The target is a bacterial flavodoxin-like domain-containing protein: MSKALIVFATRSGQTERIAELIAEGLRMTGMEVDIKNASTIKDPAELNGYDAYLFGSATYHGEMMPSMKQLLFLAEKADLEGKCGGSFGSYGWSGEAPPRIFDTMKNIYKMKMGGDCLRLKTVSLEGGTQMAQGYGKEIGKLAA

The starting binder is a nanobody, numbered sequentially along its chain: EVQLVESGGGLVQAGGSLRLSCVASGIIISNNILAWYRQPPGNERDWVATIGTRRITYADSVKGRFTVSRDNAKNTLYLQMNSLEPEDTATYYCWDLRREIWGQGTLVTVSS

All structures here are models, and the effects on binding are estimates that no experiment has tested.

The first design makes R99K in the binder's CDR3, where the arginine only grazes target K69. For this binder, R99K is predicted to hinder binding. The lysine variant cannot be placed reliably on the target. The charge is preserved, and so faint a contact does not explain the loss.

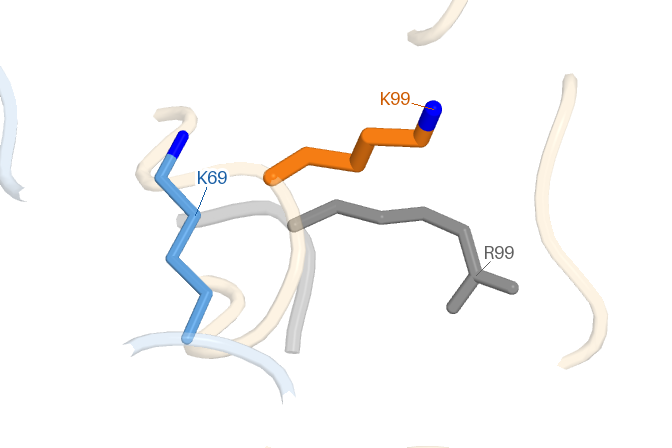
Binder R99K beside target K69, with the old side chain gray, the new one orange and the target blue. Dashes in these pictures mark polar contacts in a single prediction; only those that persist from model to model count as bonds in the text.

Next is T53V in CDR2. The threonine hydrogen-bonds to target E76 through both backbone and side chain, and rests against target K77. Relative to the starting design, T53V is likely to be highly detrimental to binding. No dependable binding arrangement emerges. Valine is similar in size but lacks the hydroxyl, which may matter in this version of the binder.

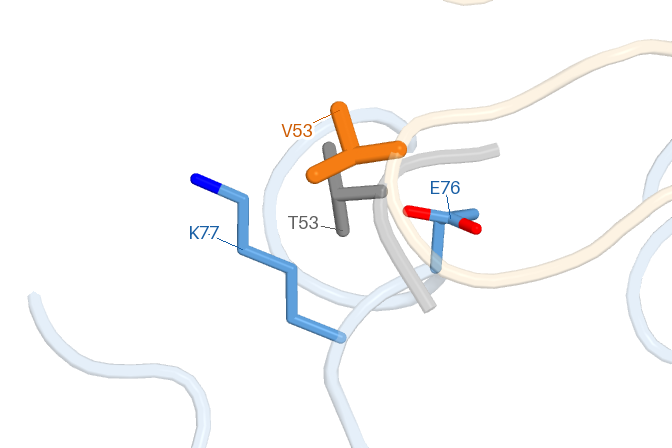
Binder T53V with target E76 and K77.

L34V/T53V pairs that same replacement of the threonine with a CDR1 substitution at L34, which has no lasting contact with the target. If the pair is introduced, the predicted verdict is improvement, and this becomes the best design so far. Binder V53 keeps the backbone hydrogen bond to target E76, and the backbones of binder R54 and R55 join in. Some contacts go, including binder Y37 with target D103 and binder W95 with target I108. Since T53V alone fares so poorly, L34V makes the difference here, perhaps by changing how the loops sit on the nanobody's core.

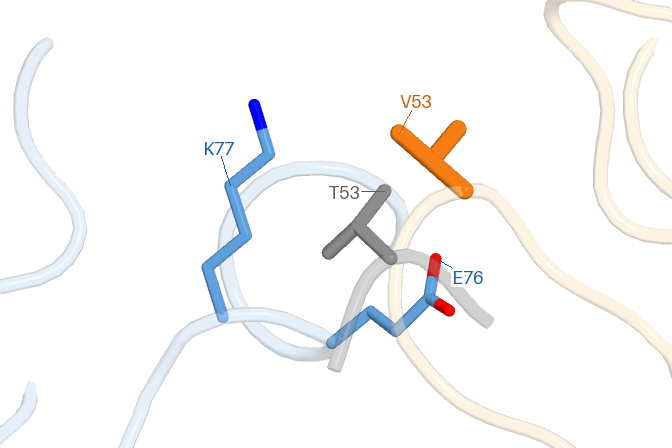
The T53V substitution of L34V/T53V, with target E76 and K77.

With L34V/T53V carried forward, R99K is tried again. The arginine now brushes target E63 and K69. The substitution is expected to hinder binding. Lysine brushes the same residues, so the contacts offer no explanation.

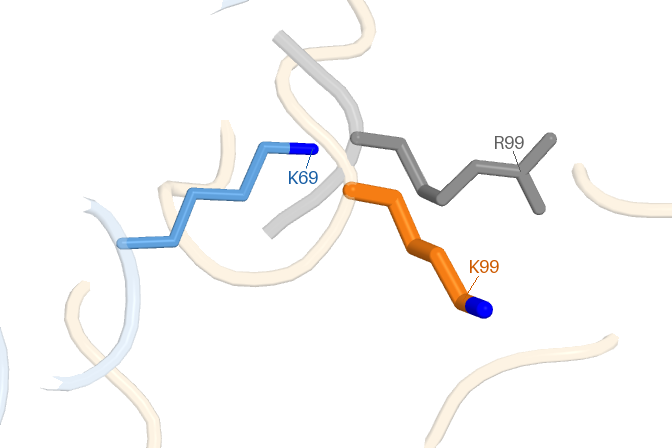
R99K in the L34V/T53V binder, beside target K69.

R98D reverses the charge of a CDR3 arginine that lies against target F73 and hydrogen-bonds through its backbone to target K69. Compared with the best design so far, it is likely to be very detrimental to binding. The modeled complex becomes uncertain. A short aspartate probably cannot cover the aromatic ring as arginine does, and the binder may depend on that packing at this stage.

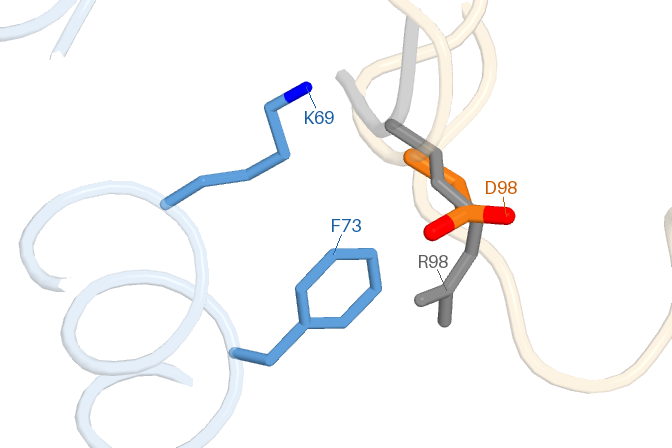
Binder R98D with target K69 and F73.

V53I/R98S changes both the valine whose backbone bonds to target E76 and the arginine that contacts target K69 and F73. With both introduced, the computed verdict is impairment. The backbone bonds survive and binder I53 reaches target K77, but binder S98 does not pack against target F73, and binder R54 stops packing against target E76. Lost packing is a plausible cause, though neither substitution can be blamed alone.

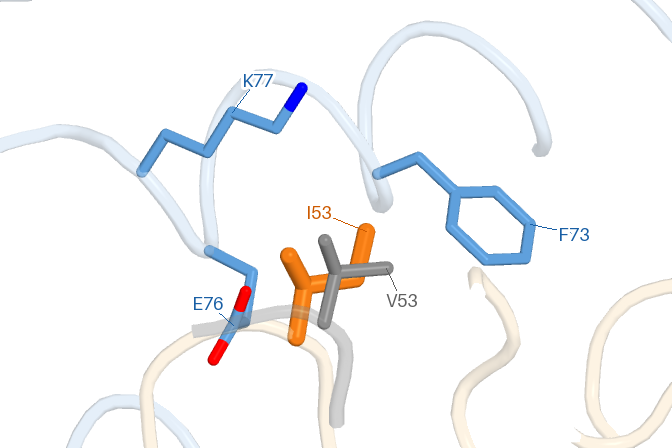
The V53I substitution of V53I/R98S, with target F73, E76 and K77.

I33L/V53D alters the CDR1 isoleucine that sits against target F73 and E76, along with the valine bonded to that same glutamate. For this binder, the pair is predicted to hinder binding severely. No trustworthy placement is found. Aspartate may be repelled by target E76, and leucine's different branching may fit poorly, but the effects cannot be separated.

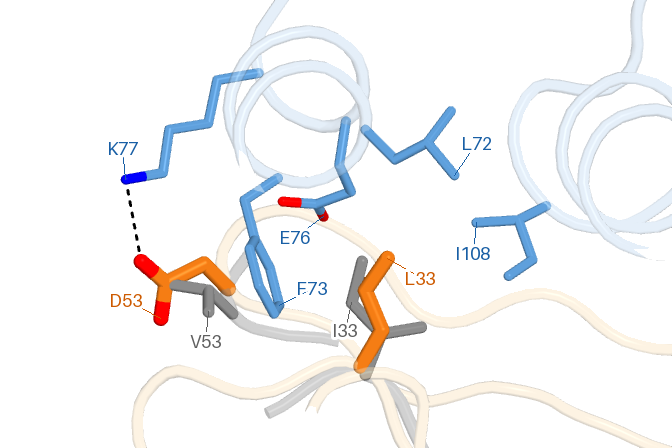
Binder I33L/V53D with target L72, F73, E76, K77 and I108.

I28T replaces a CDR1 isoleucine that makes no consistent contact with the target. It is likely to be about neutral for binding, and is not carried forward. Threonine also stays clear of the target, which probably explains why the added polarity matters little.

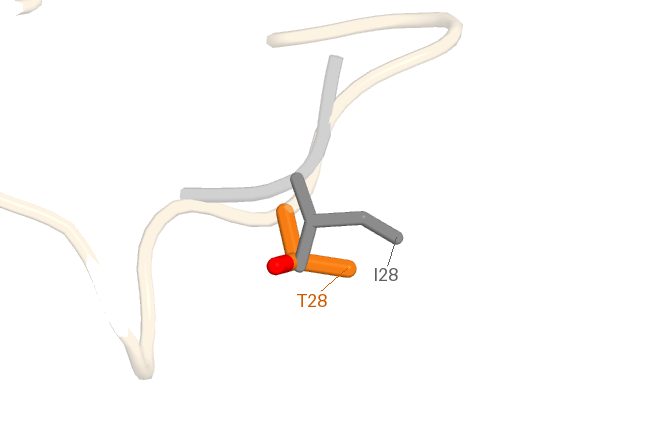
Binder I28T, with no target residue near enough to draw.

R98N puts an uncharged amide in place of the arginine touching target K69 and F73. The predicted result is a large impairment. The variant has no convincing bound arrangement. Because asparagine fares badly too, negative charge alone is unlikely to explain R98D; losing the long side chain against target F73 fits all the replacements so far.

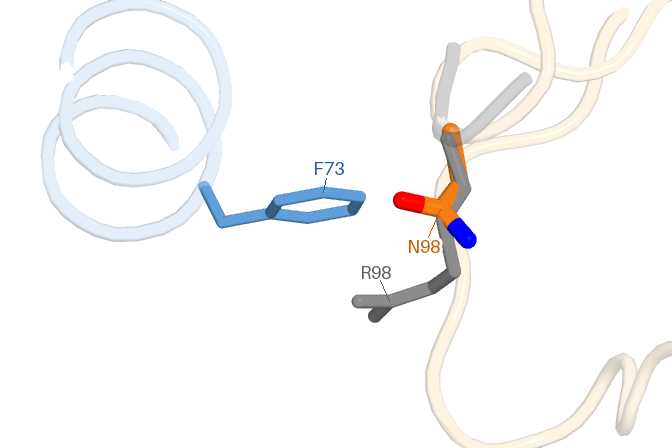
Binder R98N beside target F73.

N32D/R55N changes a CDR1 asparagine that skims target F73 and a CDR2 arginine that packs against and hydrogen-bonds to target E76 while forming a salt bridge with target E81. Together, the substitutions are expected to hinder binding greatly. The binder's position is left unresolved. Asparagine cannot replace the salt bridge, but the new aspartate could also be responsible.

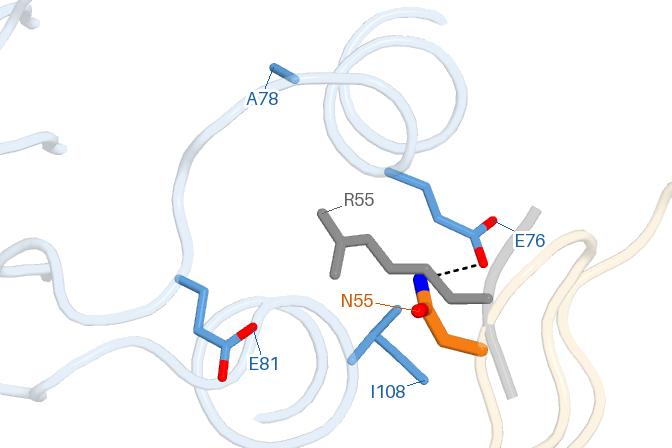
The R55N substitution of N32D/R55N, with target E76, A78, E81 and I108.

N31Y/R55W puts aromatic rings in place of that same arginine and of binder N31, which lightly touches target F73. Relative to the best design so far, this is likely to be strongly detrimental to binding. There is no reliable complex to inspect. Lost pairing with target E81 and added bulk at either site are possible causes.

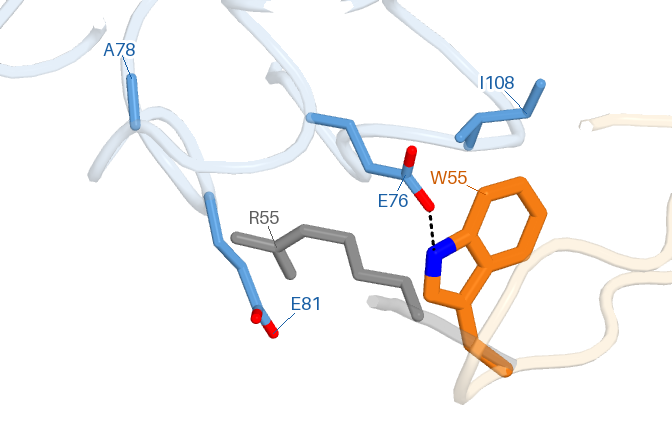
The R55W substitution of N31Y/R55W, with target E76, A78, E81 and I108.

N32L changes only the asparagine at the edge of target F73. If it is introduced, the modeled verdict is severe impairment. The leucine variant finds no clear seat on the target. A hydrophobic side chain near an aromatic ring is evidently not enough, and the asparagine's polar group may help shape CDR1.

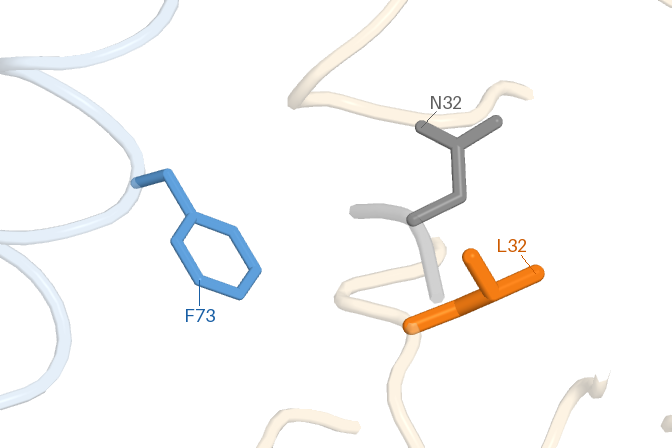
Binder N32L beside target F73.

N32G removes the same side chain, with its glancing contact to target F73, altogether. For this binder, it is predicted to hinder binding sharply. Placement is again uncertain. With both leucine and glycine faring poorly, a structural role for the asparagine seems plausible, though its target contacts do not reveal one.

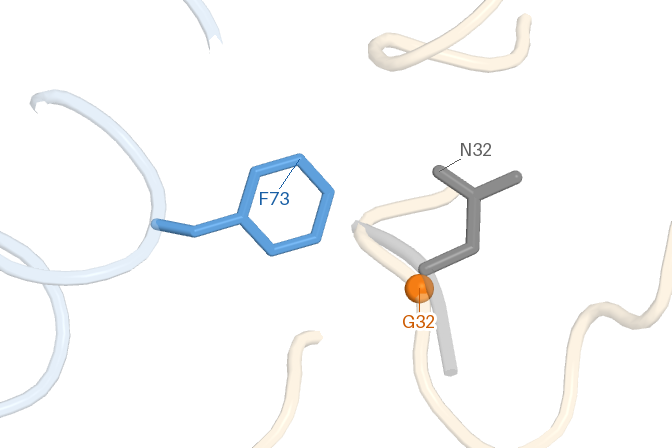
Binder N32G beside target F73.

G52N adds a side chain to a CDR2 glycine that only just reaches target E76. It is likely to be very detrimental to binding. No credible bound structure results. Asparagine may crowd the loop or disfavor a backbone shape that glycine allows, right beside the segment that holds target E76.

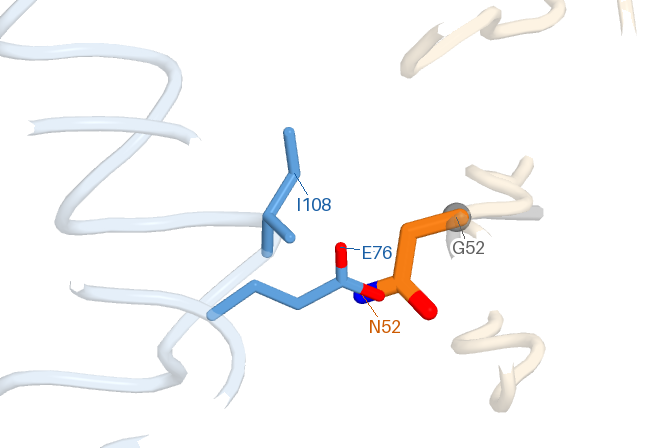
Binder G52N laid onto the earlier design's pose, with target E76 and I108.

L97W enlarges a CDR3 leucine that rests on target L72 and F73. With this substitution, the predicted verdict is improvement, and it joins L34V/T53V in the best design so far. Tryptophan keeps those contacts, extends to target K69, T104 and I108, and hydrogen-bonds to T104 and, through its backbone, to K69. Its broad ring, which carries a hydrogen-bond donor, probably suits this mostly nonpolar patch. Among other shifts, binder D60 gains a salt bridge with target K110, and target F73 gains packing from binder V53 while losing it from binder R98.

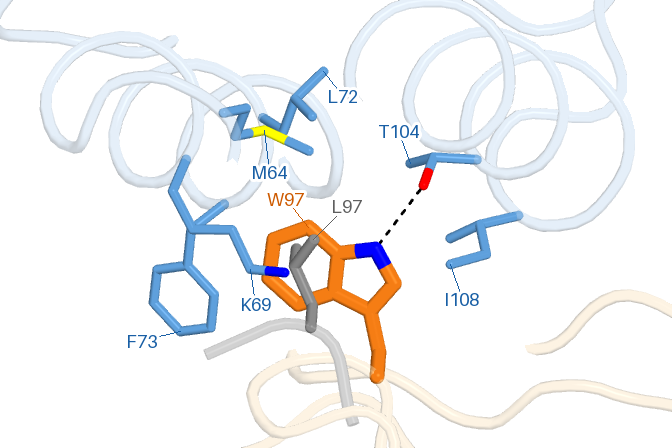
Binder L97W with target M64, K69, L72, F73, T104 and I108.

R55Y replaces an arginine that now packs against target E76 and hydrogen-bonds to it and to the backbone of target A78. It is expected to hinder binding greatly. The tyrosine variant cannot be positioned with confidence. This design isolates binder position 55, and suggests that a rigid, neutral ring cannot stand in for a flexible, positive side chain at this acidic patch.

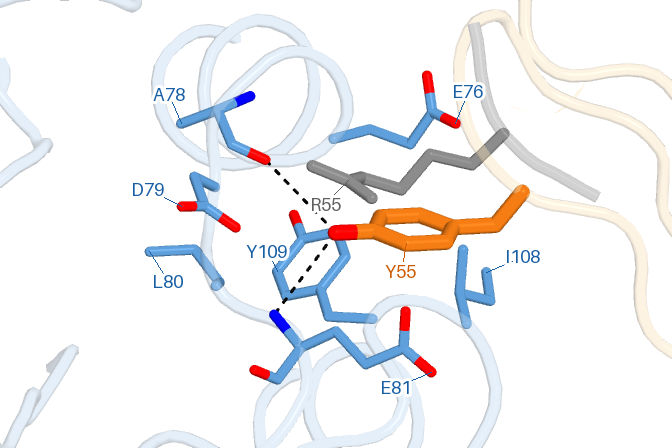
Binder R55Y with target E76, A78, D79, L80, E81, I108 and Y109.

R98D returns in the binder carrying W97, where the arginine makes a backbone hydrogen bond to target K69. Relative to the best design so far, it is likely to be about neutral for binding, and is not kept. Aspartate retains that bond and adds a salt bridge to target K69 and a backbone bond to target R100. In exchange, binder E100 loses its salt bridge to target K69, and binder W97 shifts its backbone bond from target K69 to R100 and leaves target F73. The earlier penalty probably disappears because the arginine was no longer supplying packing.

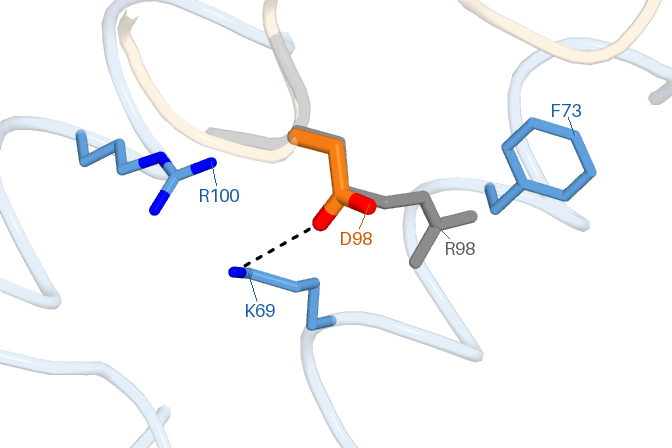
R98D in the W97 binder, with target K69, F73 and R100.

R54A trims a CDR2 arginine that leans on target K77 and bonds through its backbone to target E76. If it is introduced, the computed verdict is improvement, and the substitution is kept. Alanine makes the same contacts, so they do not explain the gain. Removing a positive charge beside target K77 may relieve repulsion.

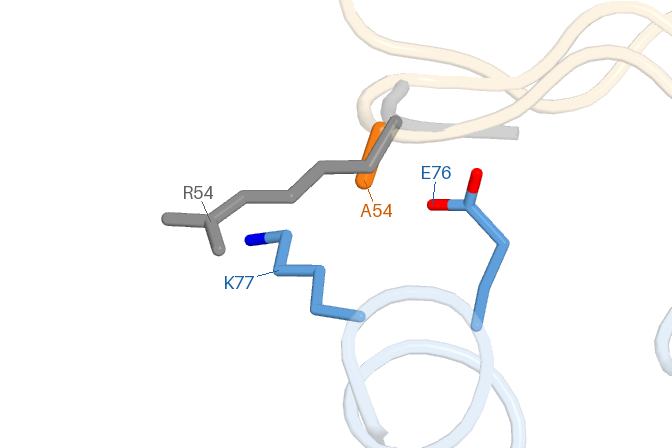
Binder R54A with target E76 and K77.

The best design overall is L34V/T53V/R54A/L97W: EVQLVESGGGLVQAGGSLRLSCVASGIIISNNIVAWYRQPPGNERDWVATIGVARITYADSVKGRFTVSRDNAKNTLYLQMNSLEPEDTATYYCWDWRREIWGQGTLVTVSS

It is predicted to bind far better than the starting design, with moderate confidence in the modeled interface.

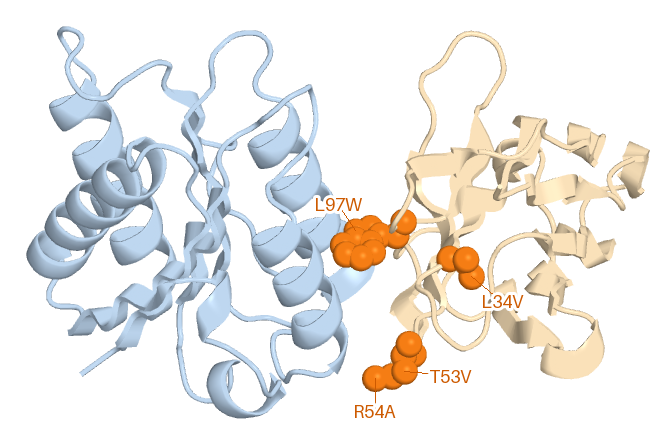
The final complex, with the target pale blue, the binder pale orange and the side chains that differ from the start as orange spheres.

The predictions favor a binder that covers the helical patch formed by target L72, F73, T104 and I108. Tryptophan at binder position 97 spans it, supported by binder I33, T50 and V53. They also favor holding target E76 with the backbone of binder positions 53 to 55: valine at 53, provided valine is also at 34, a small alanine at 54, and arginine at 55 to reach target A78 and E81. Around this center, binder E100 pairs with target K69 and R100, binder D60 pairs with target K110, and binder W47 and T57 meet target N107 and K110, although no substitution probes these positions.

The predictions disfavor replacing binder N32, G52 or R55, and even exchanging R99 for lysine, so a faint contact does not make a position free to change. They also disfavor shortening binder R98 while it packs against target F73, although aspartate is tolerated there once binder W97 is in place.